The target is a VRR-NUC domain-containing protein from Caudoviricetes.

Target sequence: MATVGRLTPGPRWILWSKKMTATNTKKTRRSEHVEQREFVSWFRKTFDGVRIFAIPNGEARSKSVGLRLAAEGVSKGVPDLFVPEWLWWCEMKQADGGTVSKEQKDWHEYLRWCGYNVSVCHGIEEAQEEARRLYAARHP

Starting binder sequence: MSEEEKKEARRLARELIPAQLAYLERKGYDPEDDEDGAFLFLFLLQQAKELAKSDDLDALRRAIDEVRAA

All structures and binding outcomes here are computational predictions, and none comes from an assay.

## Step 1: L45E, K49S

Consider L45E with K49S. Relative to the starting design, our first baseline, predicted affinity is sharply lowered, and the variant cannot be placed reliably. In the baseline's second helix, L45 rests against target W89, while K49 forms a salt bridge with target D106 and lies along W107 and Y110. Glutamate would bring charge to an aromatic patch, and serine cannot replace the salt bridge, so either could be responsible.

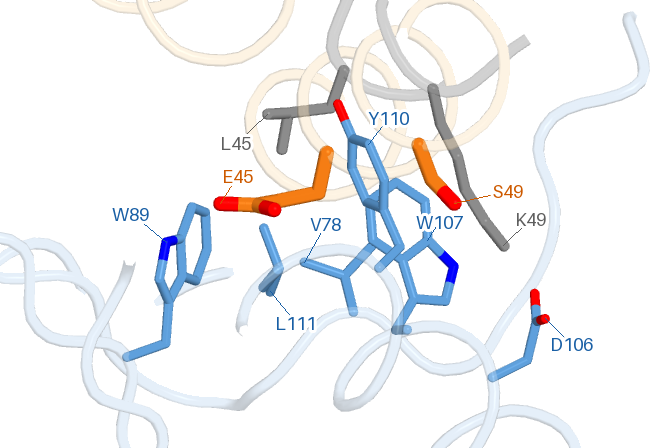
L45E and K49S on the baseline pose near target W89, D106, W107 and Y110, with old side chains gray, new ones orange and target residues blue. These views use one predicted model apiece and draw its polar contacts as dashes; the description keeps to bonds found in a majority of the models.

## Step 2: E32I, L45F

E32I with L45F is likely a major setback. Binder E32, in the loop between the helices, gives up its salt bridge with target R44; isoleucine touches target R51 and F53 instead. F45 keeps target W89 and adds W107 and L111. The extra hydrophobic contact may not repay the lost charge pair, or the ring may fit poorly.

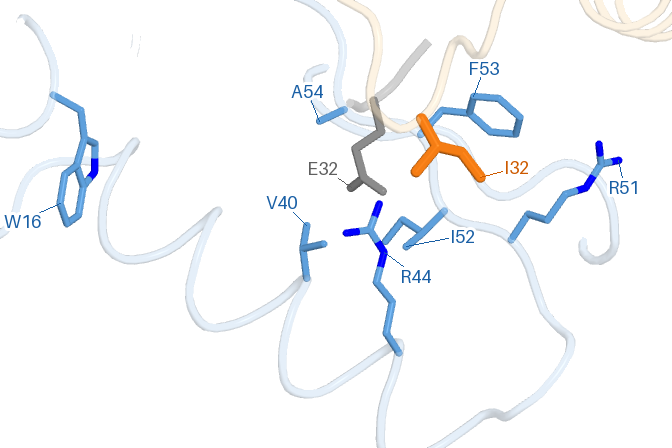
E32I with target R44, R51 and F53.

## Step 3: R10Y, R14E, Y23P, A52G

When it comes to R10Y, R14E, Y23P and A52G, predicted binding gets much worse, with no dependable pose. In the baseline's first helix, R10 and R14 hydrogen-bond to the target backbone at W113 and C114, respectively. Binder A52 touches target Y110, while Y23 has no regular partner. Besides replacing both arginines, the variant puts proline and glycine into helices, which may destabilize the binder itself.

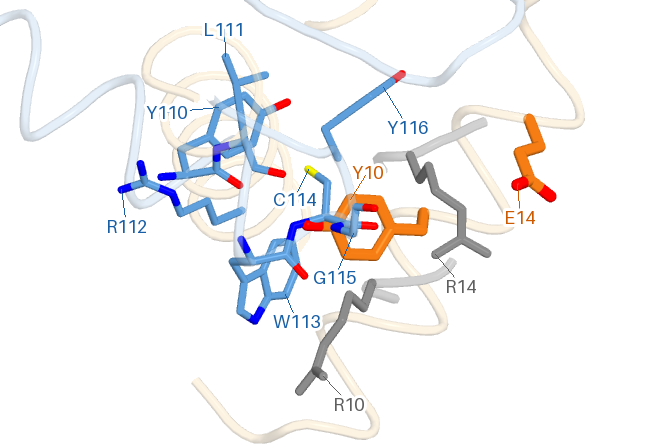
R14E and R10Y on the baseline pose, beside target W113, C114 and Y116.

## Step 4: L42D, S54T

Predicted affinity for the L42D, S54T variant goes far down, and its placement is uncertain. Binder L42 sits against target I55, P56 and V78, whereas S54 has no consistent contact. The likelier cause is aspartate's charge, which is costly to bury among nonpolar side chains.

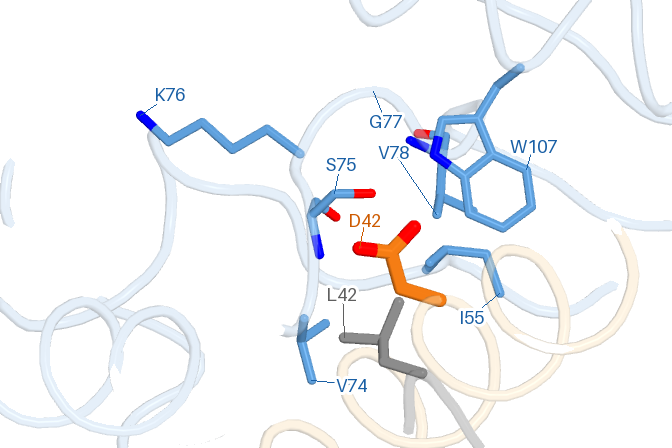
L42D on the baseline pose, near target I55, V74 and V78.

## Step 5: R10W, D33S, D34N, Q46N

Consider R10W, D33S, D34N and Q46N. Predicted affinity is greatly lowered, and the binder shifts position. W10 preserves the arginine's contacts with target W113 and C114, and binder loop positions 33 and 34 stay out of steady contact. Binder Q46 loses its hydrogen bond to the backbone of target S75, as the shorter asparagine only grazes V74, S75 and W107. Reach may matter here, though the loop also loses two negative charges.

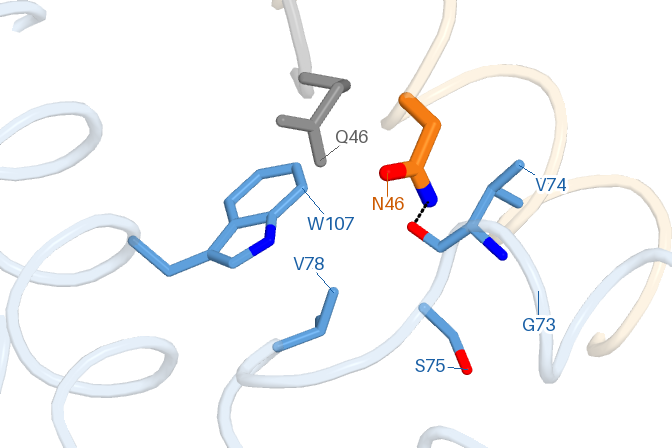
Q46N with target V74, S75 and W107.

## Step 6: R14Q, L21A, E25D, L42F

The combination of R14Q, L21A, E25D and L42F is likely a large step backward. Q14 still hydrogen-bonds to the target backbone, and D25 retains the salt bridge with target R51. However, A21 keeps target F53 but loses P84, and F42 keeps only I55 of leucine's three partners. The salt bridge from binder K53 to target D106 also disappears. Poorer packing at 21 and 42 is a plausible cause.

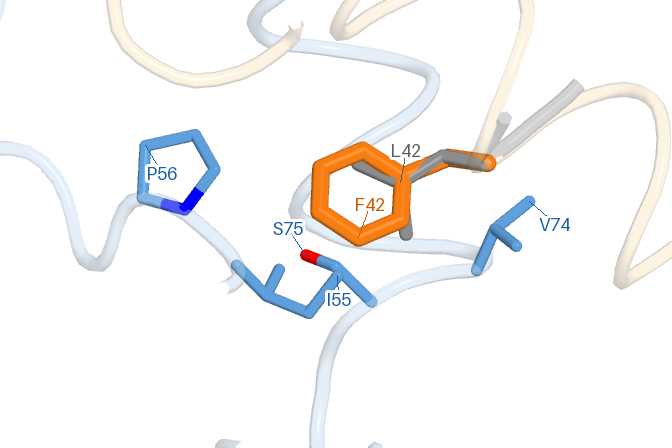
L42F near target I55 and P56, with the old binder laid onto the new pose.

## Step 7: I17V, L21D, E35I, D36I

With I17V, L21D, E35I and D36I, modelled binding gets far worse, and no trustworthy pose emerges. Binder I17 normally nestles against target F82, W89 and Y116, and L21 against F53 and P84. Shortening one and charging the other probably undermines this hydrophobic face. Binder E35 and D36 have no steady contacts to lose.

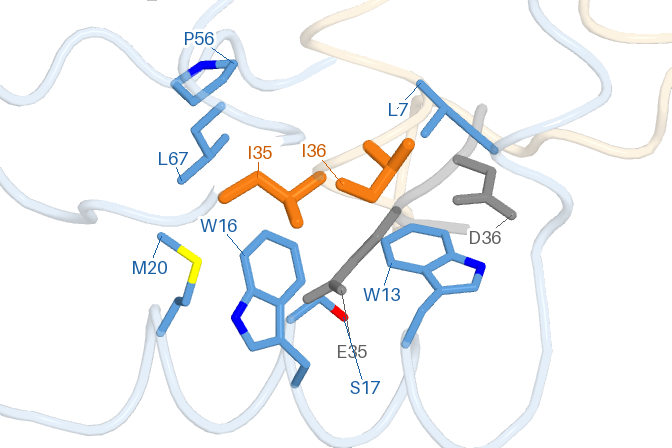
E35I and D36I with target residues including L7, W16, P56 and L67.

## Step 8: D34L, L45E

Predicted affinity for the D34L, L45E variant drops steeply, again without a reliable pose. Binder D34 has no regular target partner, which points toward the replacement of L45. Together with step 1, this suggests that the surface around target W89 accepts a carboxylate poorly.

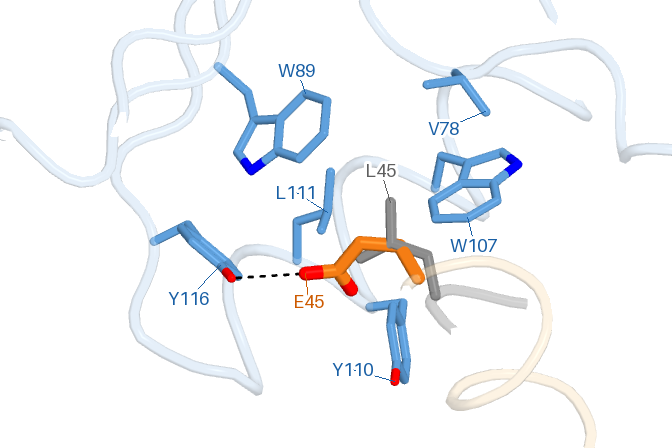
L45E among target W89, W107, Y110 and L111.

## Step 9: A13S, L42N

Consider A13S with L42N. Predicted affinity is raised, and this variant becomes the baseline. S13 touches target W113 as alanine did. N42 keeps target I55 and trades P56 and V78 for V74. The binder shifts, and its E32 gains a hydrogen bond to the backbone of target I52.

Asparagine resembles aspartate in size but is neutral, so the trouble in step 4 may be charge rather than polarity. Neither mutation is tested alone, so they share the credit.

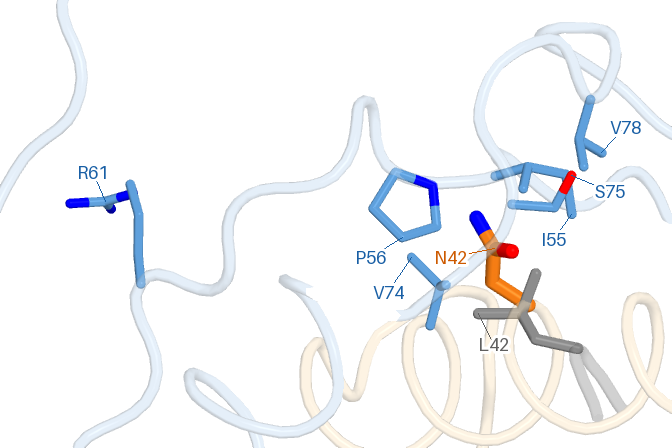
L42N with target I55, P56, V74 and V78.

## Step 10: R14Q, L45Y

R14Q with L45Y is likely a severe setback, leaving the binder's position unresolved. In the new baseline, L45 touches target W89 and W107, while R14 engages target C114 and Y116. Glutamine maintains similar contacts in step 6, so suspicion falls more on tyrosine, whose ring and hydroxyl may not fit between the tryptophans.

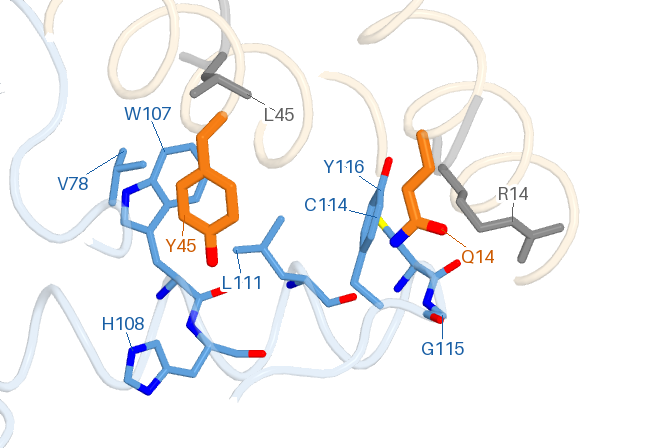
R14Q and L45Y on the baseline pose, with target W107, L111, C114 and Y116.

## Step 11: Y29D, P31L, E35K, E50I

When it comes to Y29D, P31L, E35K and E50I, predicted binding stays about where it was, and the baseline stands. L31 takes over proline's contact with target F53, and binder positions 29 and 50 remain without steady partners. K35 loses glutamate's contact with target R61, and the hydrogen bond from binder E32 to target I52 goes too. Neither interaction appears essential.

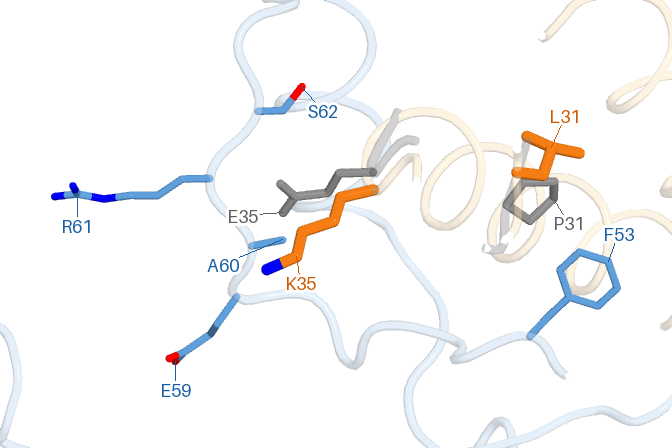
E35K and P31L with target F53 and R61.

## Step 12: A9L, R10Q

Predicted affinity for the A9L, R10Q variant stays roughly the same, so it is not adopted. L9 leans on target W113, which alanine only brushes. Q10 loses target C114 but keeps W113 and hydrogen-bonds to its backbone. The pose moves, and the added contact around W113 brings no clear benefit.

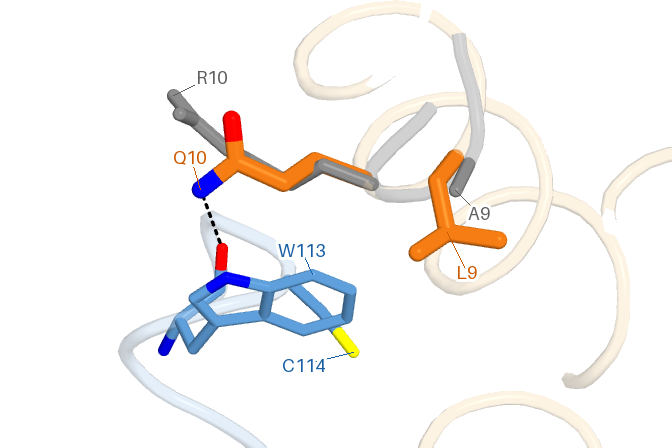
R10Q and A9L beside target W113 and C114.

## Step 13: R14I, L21F

Consider R14I with L21F. Predicted affinity is heavily lowered, and the complex has no convincing arrangement. Isoleucine cannot make the side-chain hydrogen bond that binder R14 donates to the backbone of target C114. Phenylalanine may also crowd target F53 and P84, where L21 sits. The two effects cannot be separated.

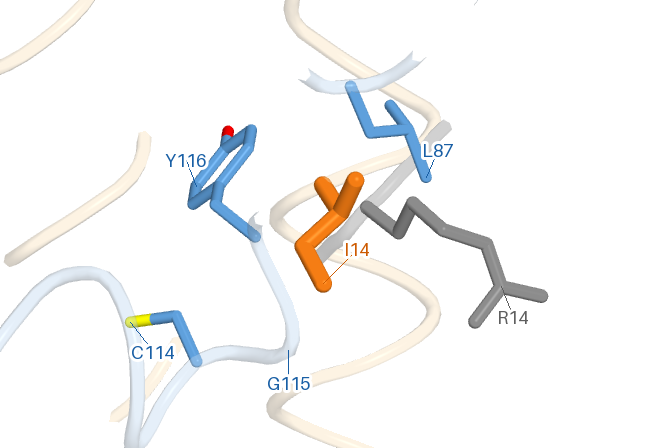
R14I with target C114, G115 and Y116.

## Step 14: L24D, F43Y, L45V, A52V

The set L24D, F43Y, L45V and A52V is likely a major setback, with no secure placement. Binder L24 has no steady target contact, and F43 only skims target V74. Valine at 45 may fall short of target W89 and W107, while at 52 it may crowd Y110. Both valines also suit a helix less well than the residues they replace.

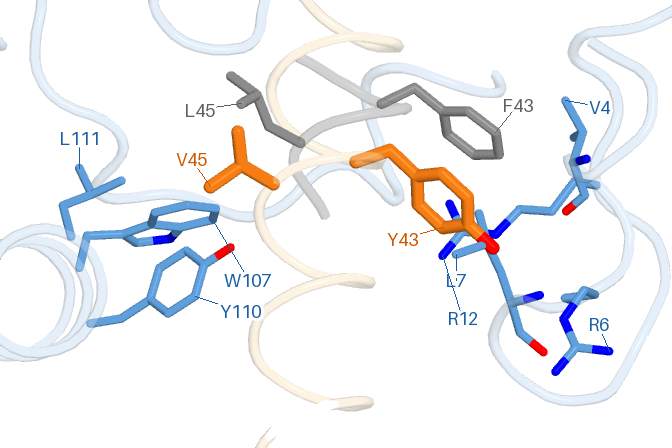
F43Y and L45V on the baseline pose, with target R6, W107, Y110 and L111.

## Step 15: R10Q, P31V, F39V, F43V

With R10Q, P31V, F39V and F43V, predicted binding gets better, and all four carry forward into the baseline. Q10 hydrogen-bonds to the backbone of target W113, and V31 preserves the contact with target F53. V39 keeps target P56 and exchanges E59 and A60 for A71, while V43 settles against target A70. As the binder shifts, its D33 gains a salt bridge with target R44, and its E32 loses the hydrogen bond to I52.

R10Q and another substitution at 31 appear in neutral variants earlier, which hints that the smaller side chains at 39 and 43 let the second helix seat better. No variant isolates them.

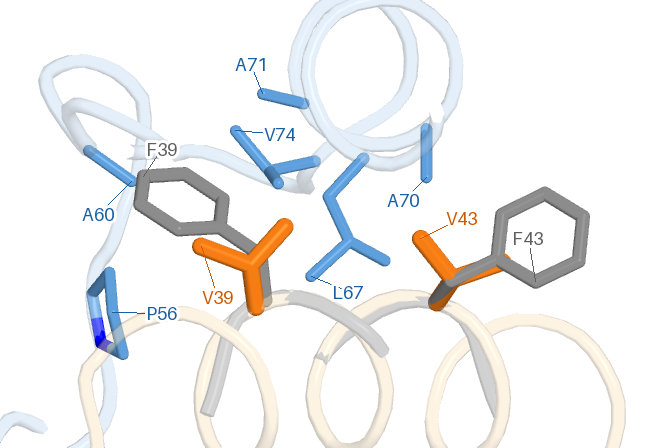
F39V and F43V near target P56, A70 and A71, with the old binder laid onto the new pose.

## Step 16: K6E, R14Q

Predicted affinity for the K6E, R14Q variant is essentially unchanged, and the baseline is kept. Unlike lysine, E6 contacts and hydrogen-bonds to target W113. Q14 loses target G115 but retains the contacts and hydrogen bonds with C114 and Y116. Arginine's charge therefore seems dispensable, although E6 could be offsetting a small loss.

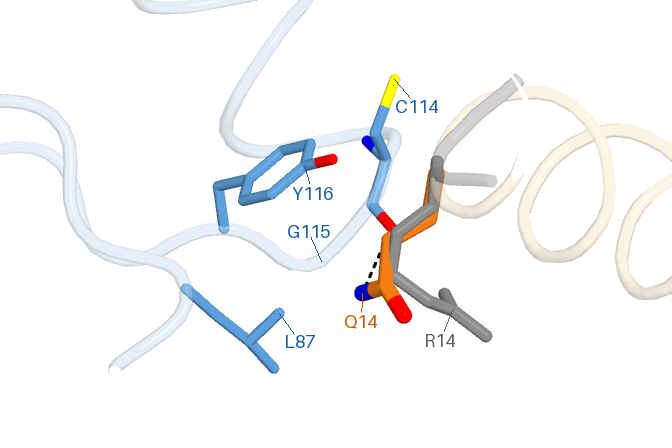
R14Q with target C114, G115 and Y116.

## Step 17: A9Q, R14N, D36E, A38D

Consider A9Q, R14N, D36E and A38D. Predicted affinity is strongly lowered, and the pose becomes unreliable. In the baseline, A9 touches target W113, D36 hydrogen-bonds to target S62 and touches L67, and A38 lies against target P56. Asparagine at 14 may be too short to reach the backbone of target C114, and aspartate at 38 would press a charge against proline. Any of the four could contribute.

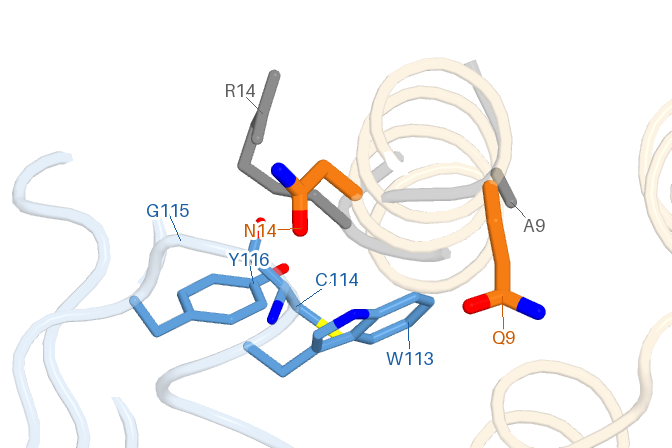
R14N and A9Q on the baseline pose, beside target W113, C114 and Y116.

## What the predictions favor

The best design is the step 15 variant, which carries R10Q, A13S, P31V, F39V, L42N and F43V. It has a confidently modelled interface and is predicted to bind better than the start.

Final binder sequence: MSEEEKKEAQRLSRELIPAQLAYLERKGYDVEDDEDGAVLFNVLLQQAKELAKSDDLDALRRAIDEVRAA

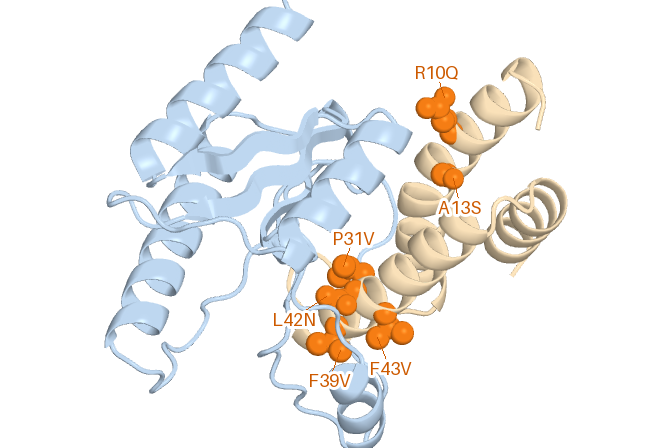
The whole final complex, with the target pale blue, the binder pale orange and side chains that differ from the start as orange spheres.

Every variant combines mutations, so preferences at single positions are inferences. The predictions favor medium-sized aliphatic side chains on the target's aromatic surface: binder I17 against F82, W89 and Y116, L21 against F53, and L45 against W89 and W107. Binder F41 adds contact with target I55 and F82 but is never varied.

Around this core, they favor polar side chains with enough reach for the target backbone: arginine or glutamine at binder 10 and 14, and glutamine at 46. Neutral asparagine suits 42, where in the final model it hydrogen-bonds to the backbone of target P56 and S75. Small residues at binder 38, 39 and 43 fit the surface formed by target P56, A70 and A71. The favored designs also keep salt bridges from binder E25 to target R51, E32 to R44, and K49 to D106.

The changes to avoid, going by the predictions, are negative charge at binder 21, 38, 42 or 45, aromatic rings at 21, 42 or 45, shorter side chains at 17, 21 or 45, glutamate, isoleucine or asparagine at 14, and proline or glycine within the helices.